# A nanobody against a RelE/ParE family toxin

The most distinctive residue of this site was a loop leucine, a hydrophobic side chain in a neighborhood crowded with arginines. It belonged to a type II toxin-antitoxin system RelE/ParE family toxin from Rhodobacterales, and the binder was a 114-residue nanobody. All the structures and binding outcomes here came from a model, and none was measured.

Target sequence: MKLHLKPRARADLLAIRAWGEDTWGPQRSREFLEGLIEAIERLLEFPHLGRARPAFFPGLRSIRYRGYVIFYIPEADRIEVIAVLHERRNQAALDFASRVEES

Starting nanobody: QVQLVETGGGLVQPGGSLRLSCTASGFTDDIDNMTWYRQAPGKQRELVAVINLDDGRINYTDSVRGRFTISRDNTKNMVYLQMNSLKPEDTAVYYCNVNFGSSWGQGTQVTVSS

Structure prediction before any mutation:
């Protein structure tokens, strides 16, 4: 089982890191990002850990980490991370289909 | 920094039961999930059970499904693991965790032996 971050999910993580560096400083931002990545890595052992979110996209699931929501799709051989959004963001406005179609 | 204290381990015969308890203290952020892990001698620590606090969803590793029950006291930052029909393969140090964090307690030893 492999972990694959879609391009815009990778961009989400970089934006979270940059925001954290501006807000808390580099050390606390790095510690937060490391914890977030550890939470994502648990999906490799428990692909169906997250809540099903079929209203957003078929097969989409989500887990929470400290104010953020990690959206992913479990596949036979990998976990596809689609988005990492702050919980207060309007998640319904996101185009999950466009993100899923990225290579 | 979070402090995790596990209790309730012991020596039990195959087919027996134990109830583990975990207290999380010093934690000031919202707790999203609470978990139990275990580590047998010479093996990697493995996830056993998860309770997700936003909607109460529970997940178990396959080897314990139907035998173990995770539960939580919502008022006390406590999590429990009721372990029934114990097998020698369940012998391990059991650890709790919050938010998949990197802080670990000493754990509590569970030994299942004739």
């Amino acid at each position: 089982m492999k972990l694959h971050l879609k391009p815009r999910a990778r961009a989400d993580l970089l934006a979270i890191r940059a925001w954290g560096e501006d807000t808390w400083g580099p050390q606390r931002s790095r510690e937060f990002l490391e914890g977030l990545i550890e939470a994502i890595e648990r999906l490799l052992e428990f692909p169906h850990l997250g809540r099903a979110r079929p209203a957003f996209f078929p097969g989409l699931r989500s887990i929470r980490y400290r104010g953020y929501v990690i959206f992913y799709i479990p596949e036979a051989d990998r976990i596809e991370v689609i988005a990492v959004l702050h919980e207060r963001r309007n998640q319904a406005a996101l185009d999950f289909a466009s993100r899923v179609e990225e290579s | 920094q979070v402090q995790l204290v596990e209790t309730g381990g012991g020596l039990v015969q195959p087919g027996g039961s134990l109830r583990l308890s975990c207290t999380a203290s010093g934690f000031t952020d919202d707790i999203d999930n609470m978990t139990w892990y275990r580590q047998a001698p010479g093996k990697q620590r493995e996830l056993v059970a998860v309770i997700n606090l936003d909607d109460g969803r529970i997940n178990y590793t396959d080897s314990v499904r139907g035998r173990f029950t995770i539960s939580r006291d919502n008022t006390k930052n406590m999590v429990y693991l009721q372990m029934n029909s114990l097998k020698p393969e369940d012998t391990a140090v059991y650890y709790c965790n919050v938010n998949f964090g990197s802080s670990w307690g000493q754990g509590t030893q569970v030994t299942v032996s004739s």

Numbering runs sequentially along each chain, without an antibody scheme. At the start, the binder's F100 rested on the target's A39, R42 and L49. Binder V50 also touched L49, while binder R57 hydrogen-bonded to that leucine's backbone and lay against target R51. Binder D32 met target R64, and framework L47 met target F46. Each mutant was made from, and compared with, the parent sequence, meaning the best design up to that point.

## CDR3 and the flank of CDR2

N to F at position 99 of the binder sent predicted binding down from that of the parent sequence. This CDR3 asparagine had only grazed target Y65, and with phenylalanine the model could not place the nanobody reliably. The ring may have been too bulky, though so faint a contact explained little.

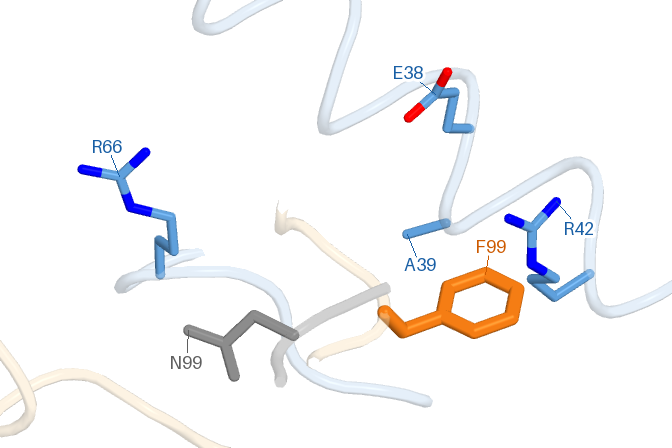
N to F at position 99 near target E38, A39, R42 and R66, with the old side chain gray, the new one orange and target residues blue. These views use one predicted model apiece and draw its polar contacts as dashes; the discussion ignores those that don't recur across predictions.

For F to Q at position 100, the computed result was rough parity with the parent sequence. Glutamine kept the contact with target L49 but gave up A39 and R42, and the nanobody shifted. Binder N33 and N52 gained hydrogen bonds to the backbone of target L49 and H48, respectively, while binder R57 lost its own and D32 left target R64. The gains and losses probably canceled, and the mutation was not kept.

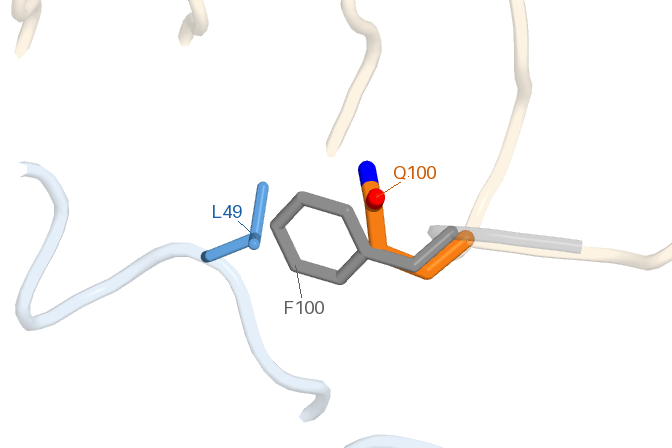
F to Q at position 100, beside target L49.

With R to N at position 57, predicted affinity was neither raised nor lowered appreciably. The CDR2 arginine's backbone bond to target L49 and its packing on R51 gave way to glancing contacts with H48, L49, G50 and R61, while binder L47 picked up target R42. The arginine seemed dispensable, but the parent sequence stayed as it was.

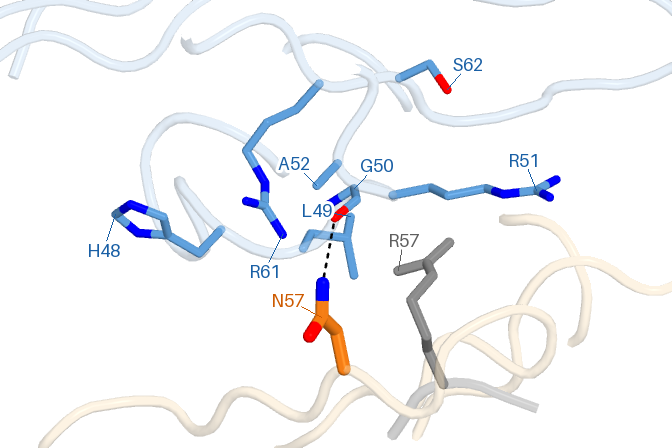
R to N at position 57, with target H48, L49, G50, R51 and R61.

## CDR1 and CDR3

The model suggested that D to Y at position 29, together with G to F at position 101, left affinity lower than before. Neither original residue had held a steady contact with the target, and the mutant had no dependable docking arrangement. The contacts did not explain the loss, and neither ring could be singled out.

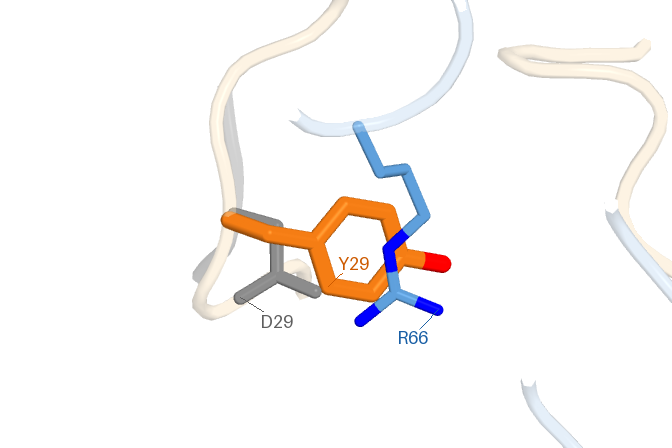
D to Y at position 29, near target R66.

N to F at position 33 sent predicted binding sharply up. This CDR1 asparagine had made no lasting contact, whereas phenylalanine settled against target L49, I63 and Y65. Those side chains offered a hydrophobic patch between the loop and a strand, and covering it with a ring was the likely benefit.

Binder N99 also gained a backbone hydrogen bond to target Y65 and packed against Y65 and R66, although R57 lost its bond to target L49 and F100 moved off that leucine. This mutant became the parent sequence.

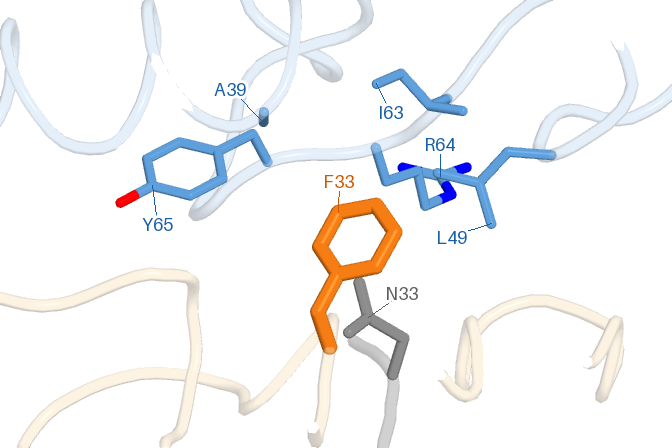
N to F at position 33, among target L49, I63 and Y65.

Next came D to N at position 30 with G to N at position 101, and the modelled result was a gain over the parent sequence. Binder residue 30 went from brushing target R66 to brushing R64 and R66, and residue 101 came just within reach of target E31. Such light contacts did not account for the gain or show which mutation supplied it. Both were carried forward.

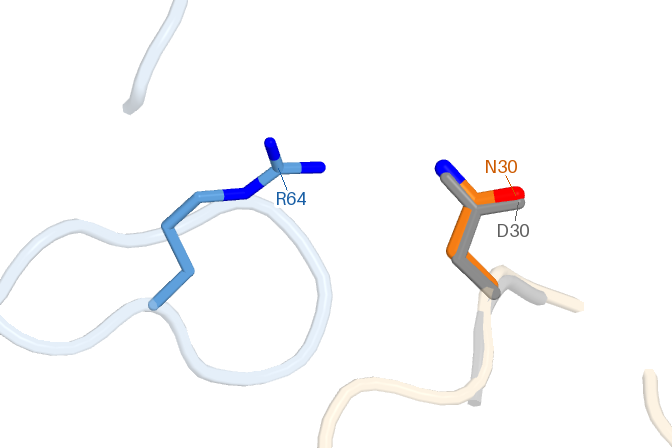
D to N at position 30, beside target R64.

With F to L at position 100, expected affinity was greatly lowered. The phenylalanine had by then been lying against E38, A39 and R42 on the target's helix, and the leucine mutant found no convincing pose. Since glutamine had been tolerated earlier, the need for a broad, flat ring may have arisen only once the interface had rearranged around binder F33.

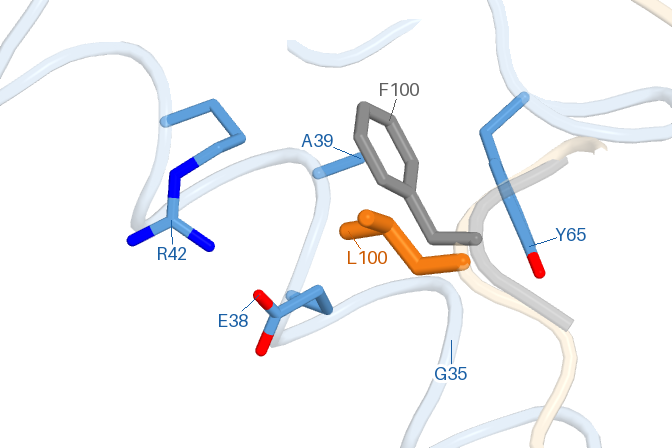
F to L at position 100, facing target E38, A39 and R42.

## The binder's aspartates and the target's arginines

In the model, D to L at position 32 plus D to E at position 55 left affinity far below that of the parent sequence. Binder D32 had formed a salt bridge with target R64, packed against R64 and Y65, and hydrogen-bonded to the backbone of R66. Binder D55 had leaned on target R51. The mutant could not be docked with confidence. Leucine can make neither of D32's polar interactions, so it was the likelier cause, but the longer acid at 55 was never tested alone.

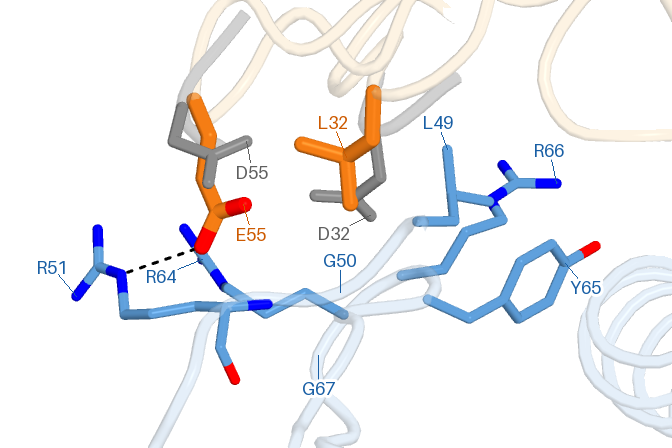
D to L at position 32 and D to E at position 55, with target R51, R64, Y65 and R66.

D to Y at position 32, paired with N to D at position 52, took predicted binding steeply down, again without a trustworthy pose. The mutant gave up the acid that had paired with target R64. It also put a charge where binder N52 had touched target L49 and hydrogen-bonded to its backbone. A carboxylate cannot normally donate a hydrogen bond as an amide can, so either mutation could have hurt.

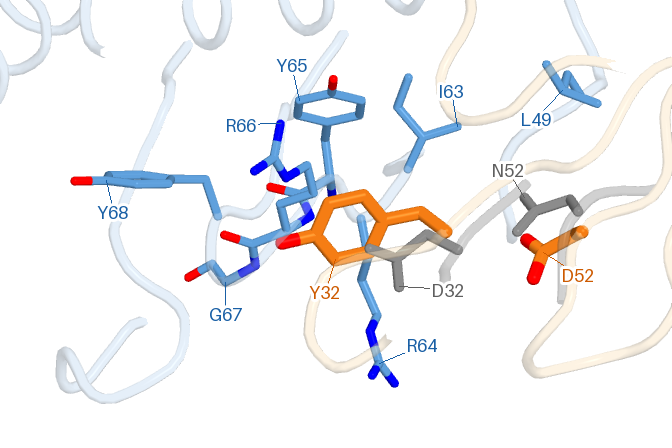
D to Y at position 32 and N to D at position 52, with target L49, R64, Y65 and R66.

The computed result for D to G at position 54 was a large loss. This CDR2 aspartate had made a salt bridge and a backbone hydrogen bond with target R51, and had packed against R64. Glycine kept no steady contact, and binder D29 also lost touch with target R66. A negative charge near both R51 and R64 appeared to be an important anchor.

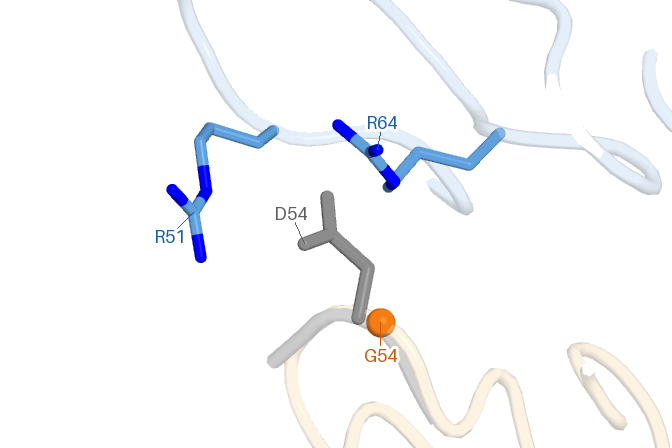
D to G at position 54, with target R51 and R64.

## The target's helix and its H48 to R53 loop

With F to I at position 100, predicted affinity dropped far below that of the parent sequence. No reliable pose emerged to replace the ring's packing on target E38, A39 and R42. As with leucine, hydrophobicity alone was apparently not enough in this background, and a branched side chain may have covered the helix poorly.

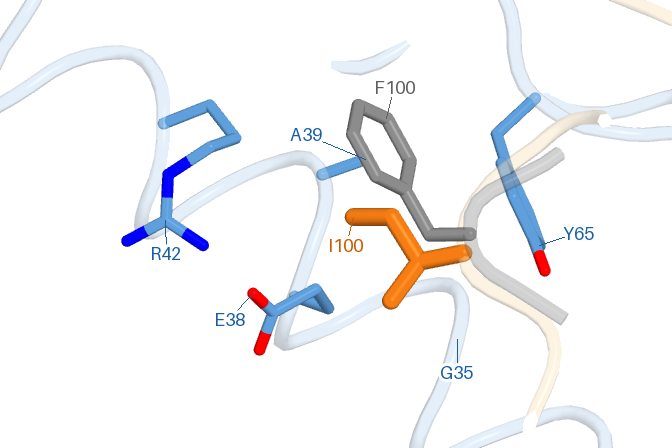
F to I at position 100, facing target E38, A39 and R42.

The model put affinity higher than before for N to Y at position 52. Asparagine had engaged only target L49. Tyrosine hydrogen-bonded to the backbone of L49, G50 and R51 and laid its ring on G50 and R51. Glycine leaves a loop's backbone accessible, which plausibly suited a flat ring with a polar tip.

The nanobody shifted as well. Binder D55 gained a salt bridge with target R51, and framework Y37 took over target F46 as L47 moved to target L49. Binder D32 lost its bond to the backbone of target R66, and F33 left target Y65. This mutant became the parent sequence.

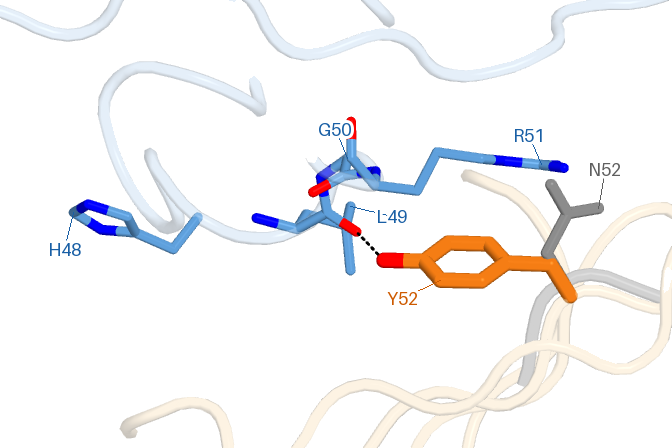
N to Y at position 52, along target H48, L49, G50 and R51.

F to N at position 33, a return to the starting residue, sent predicted binding far down. The ring had been covering target L49 and I63, and without it the model could not settle on a pose. The interface evidently still depended on that hydrophobic contact.

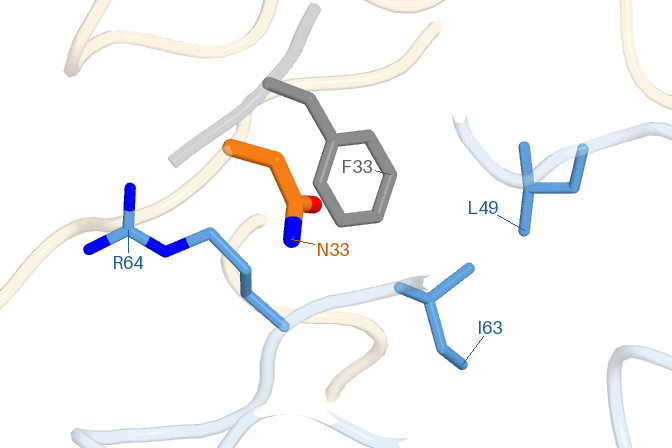
F to N at position 33, with target L49, I63 and R64.

For D to Q at position 54, the calculation gave a heavy loss relative to the parent sequence. The aspartate now formed salt bridges with both target R51 and R64, and the glutamine mutant had no credible pose. Glutamine is polar but neutral, so this result and the glycine one pointed to charge, though its extra length may also have mattered.

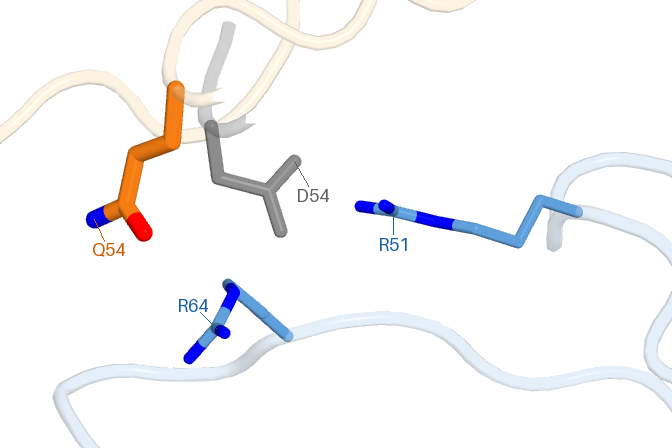
D to Q at position 54, with target R51 and R64.

With R to I at position 57, expected affinity was essentially unchanged. The arginine had packed on target R51 while holding its positive charge close to R51 and R53. Isoleucine kept the packing without the like charge, but binder N101 lost a backbone hydrogen bond to target R42. Any relief from repulsion may have been offset, and the parent sequence was retained.

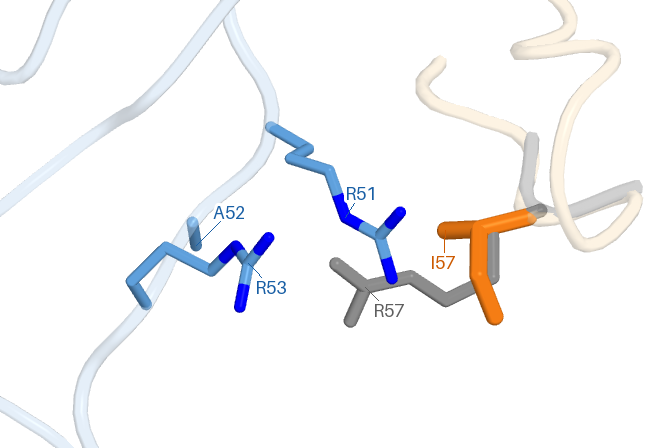
R to I at position 57, next to target R51, A52 and R53.

The model suggested that Y to E at position 52 with F to Q at position 100 left affinity much lower, and it offered no secure pose. Binder Y52 had gripped the target's backbone from L49 to R51. Binder F100 had by now nestled among target A39, R42, L43, L49, I63 and Y65, with a backbone hydrogen bond to R42. Polar side chains probably suited that largely hydrophobic pocket poorly, but with both rings removed at once, the loss could not be assigned to either.

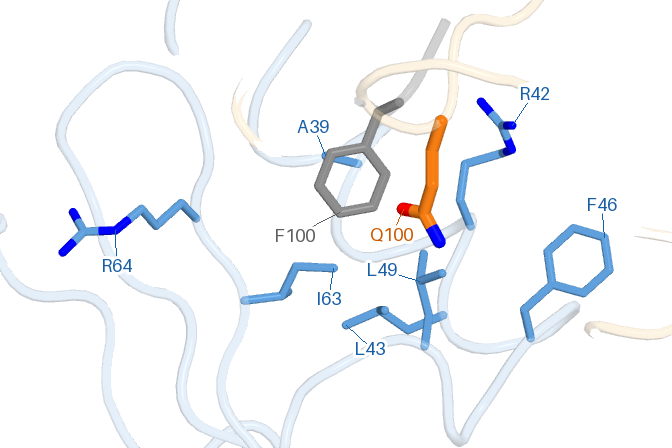
F to Q at position 100, among target A39, R42, L43, L49 and I63.

Y to N at position 52 together with R to S at position 57 brought predicted binding down sharply. Asparagine kept only the bond to the backbone of target L49, and serine lost the packing on R51, merely skimming L49. The nanobody shifted, with binder L47 returning from target L49 to F46 and V50 touching both. Binder Y37 left target F46, and D55 lost its salt bridge to R51. Position 57 had tolerated other residues, so losing the tyrosine was the likelier cause, although serine may have added to it.

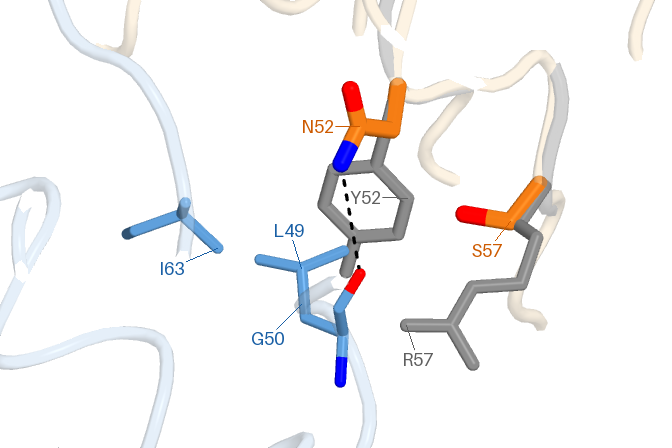
Y to N at position 52 and R to S at position 57, with target L49, G50 and I63.

For Y to F at position 52, the modelled result was a loss relative to the parent sequence. Phenylalanine still lay on target G50 and R51 and also reached I63, while binder V50 gained contact with target L49. However, the hydrogen bonds to the loop's backbone were gone. The two residues differ only by a hydroxyl, so that group seemed to be worth more than the extra packing.

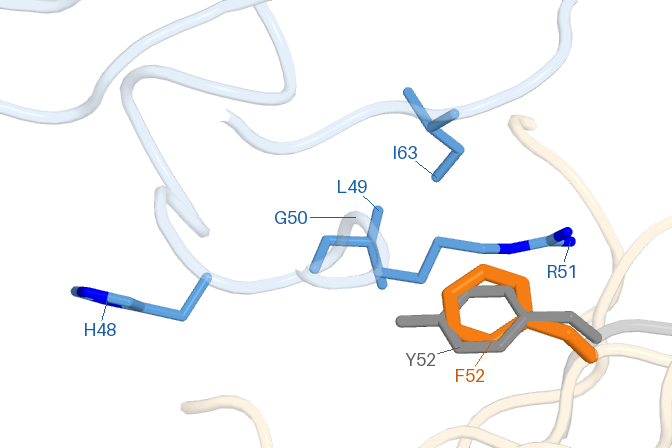
Y to F at position 52, with target L49, G50, R51 and I63.

## The assembled interface

The best design carried D to N at position 30, N to F at position 33, N to Y at position 52 and G to N at position 101. It was predicted to bind far better than the starting nanobody, and the model was confident in its interface.

Final nanobody: QVQLVETGGGLVQPGGSLRLSCTASGFTDNIDFMTWYRQAPGKQRELVAVIYLDDGRINYTDSVRGRFTISRDNTKNMVYLQMNSLKPEDTAVYYCNVNFNSSWGQGTQVTVSS

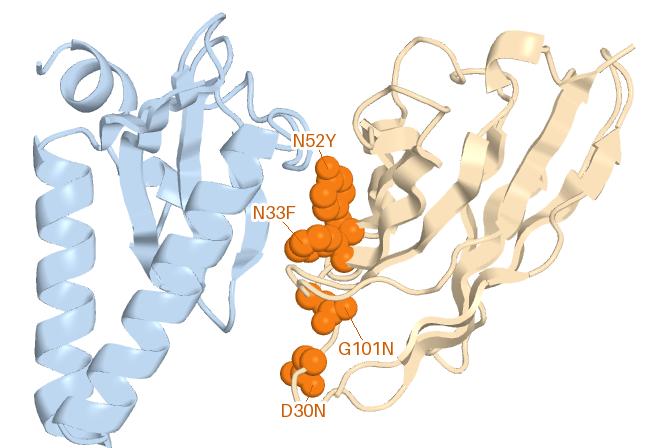
The final complex, with the target pale blue, the binder pale orange and the side chains that differ from the start shown as orange spheres.

## What the predictions favored

The predictions favored aromatic rings around the target's L49. On the binder, F33 covered target L49 and I63, and F100 filled the pocket running from A39, R42 and L43 to I63 and Y65. Position 52 did best with tyrosine, whose ring and hydroxyl could both engage the loop from L49 to R51.

Against the target's arginines, the predictions favored an acid, most clearly binder D54 between R51 and R64. Binder D32 beside R64 and D55 beside R51 also looked worth keeping, though they were only changed in double mutants. N30 and N101 helped as a pair, and position 57 accepted arginine, asparagine or isoleucine.

The changes to avoid were a neutral residue at 54, asparagine at 33, loss of the hydroxyl at 52, and leucine or isoleucine at 100 once F33 was present. Extra rings at 99, or at 29 and 101 together, also lowered predicted binding. Aromatic side chains paid off in the model where the target offered a hydrophobic patch or an accessible stretch of backbone to receive them.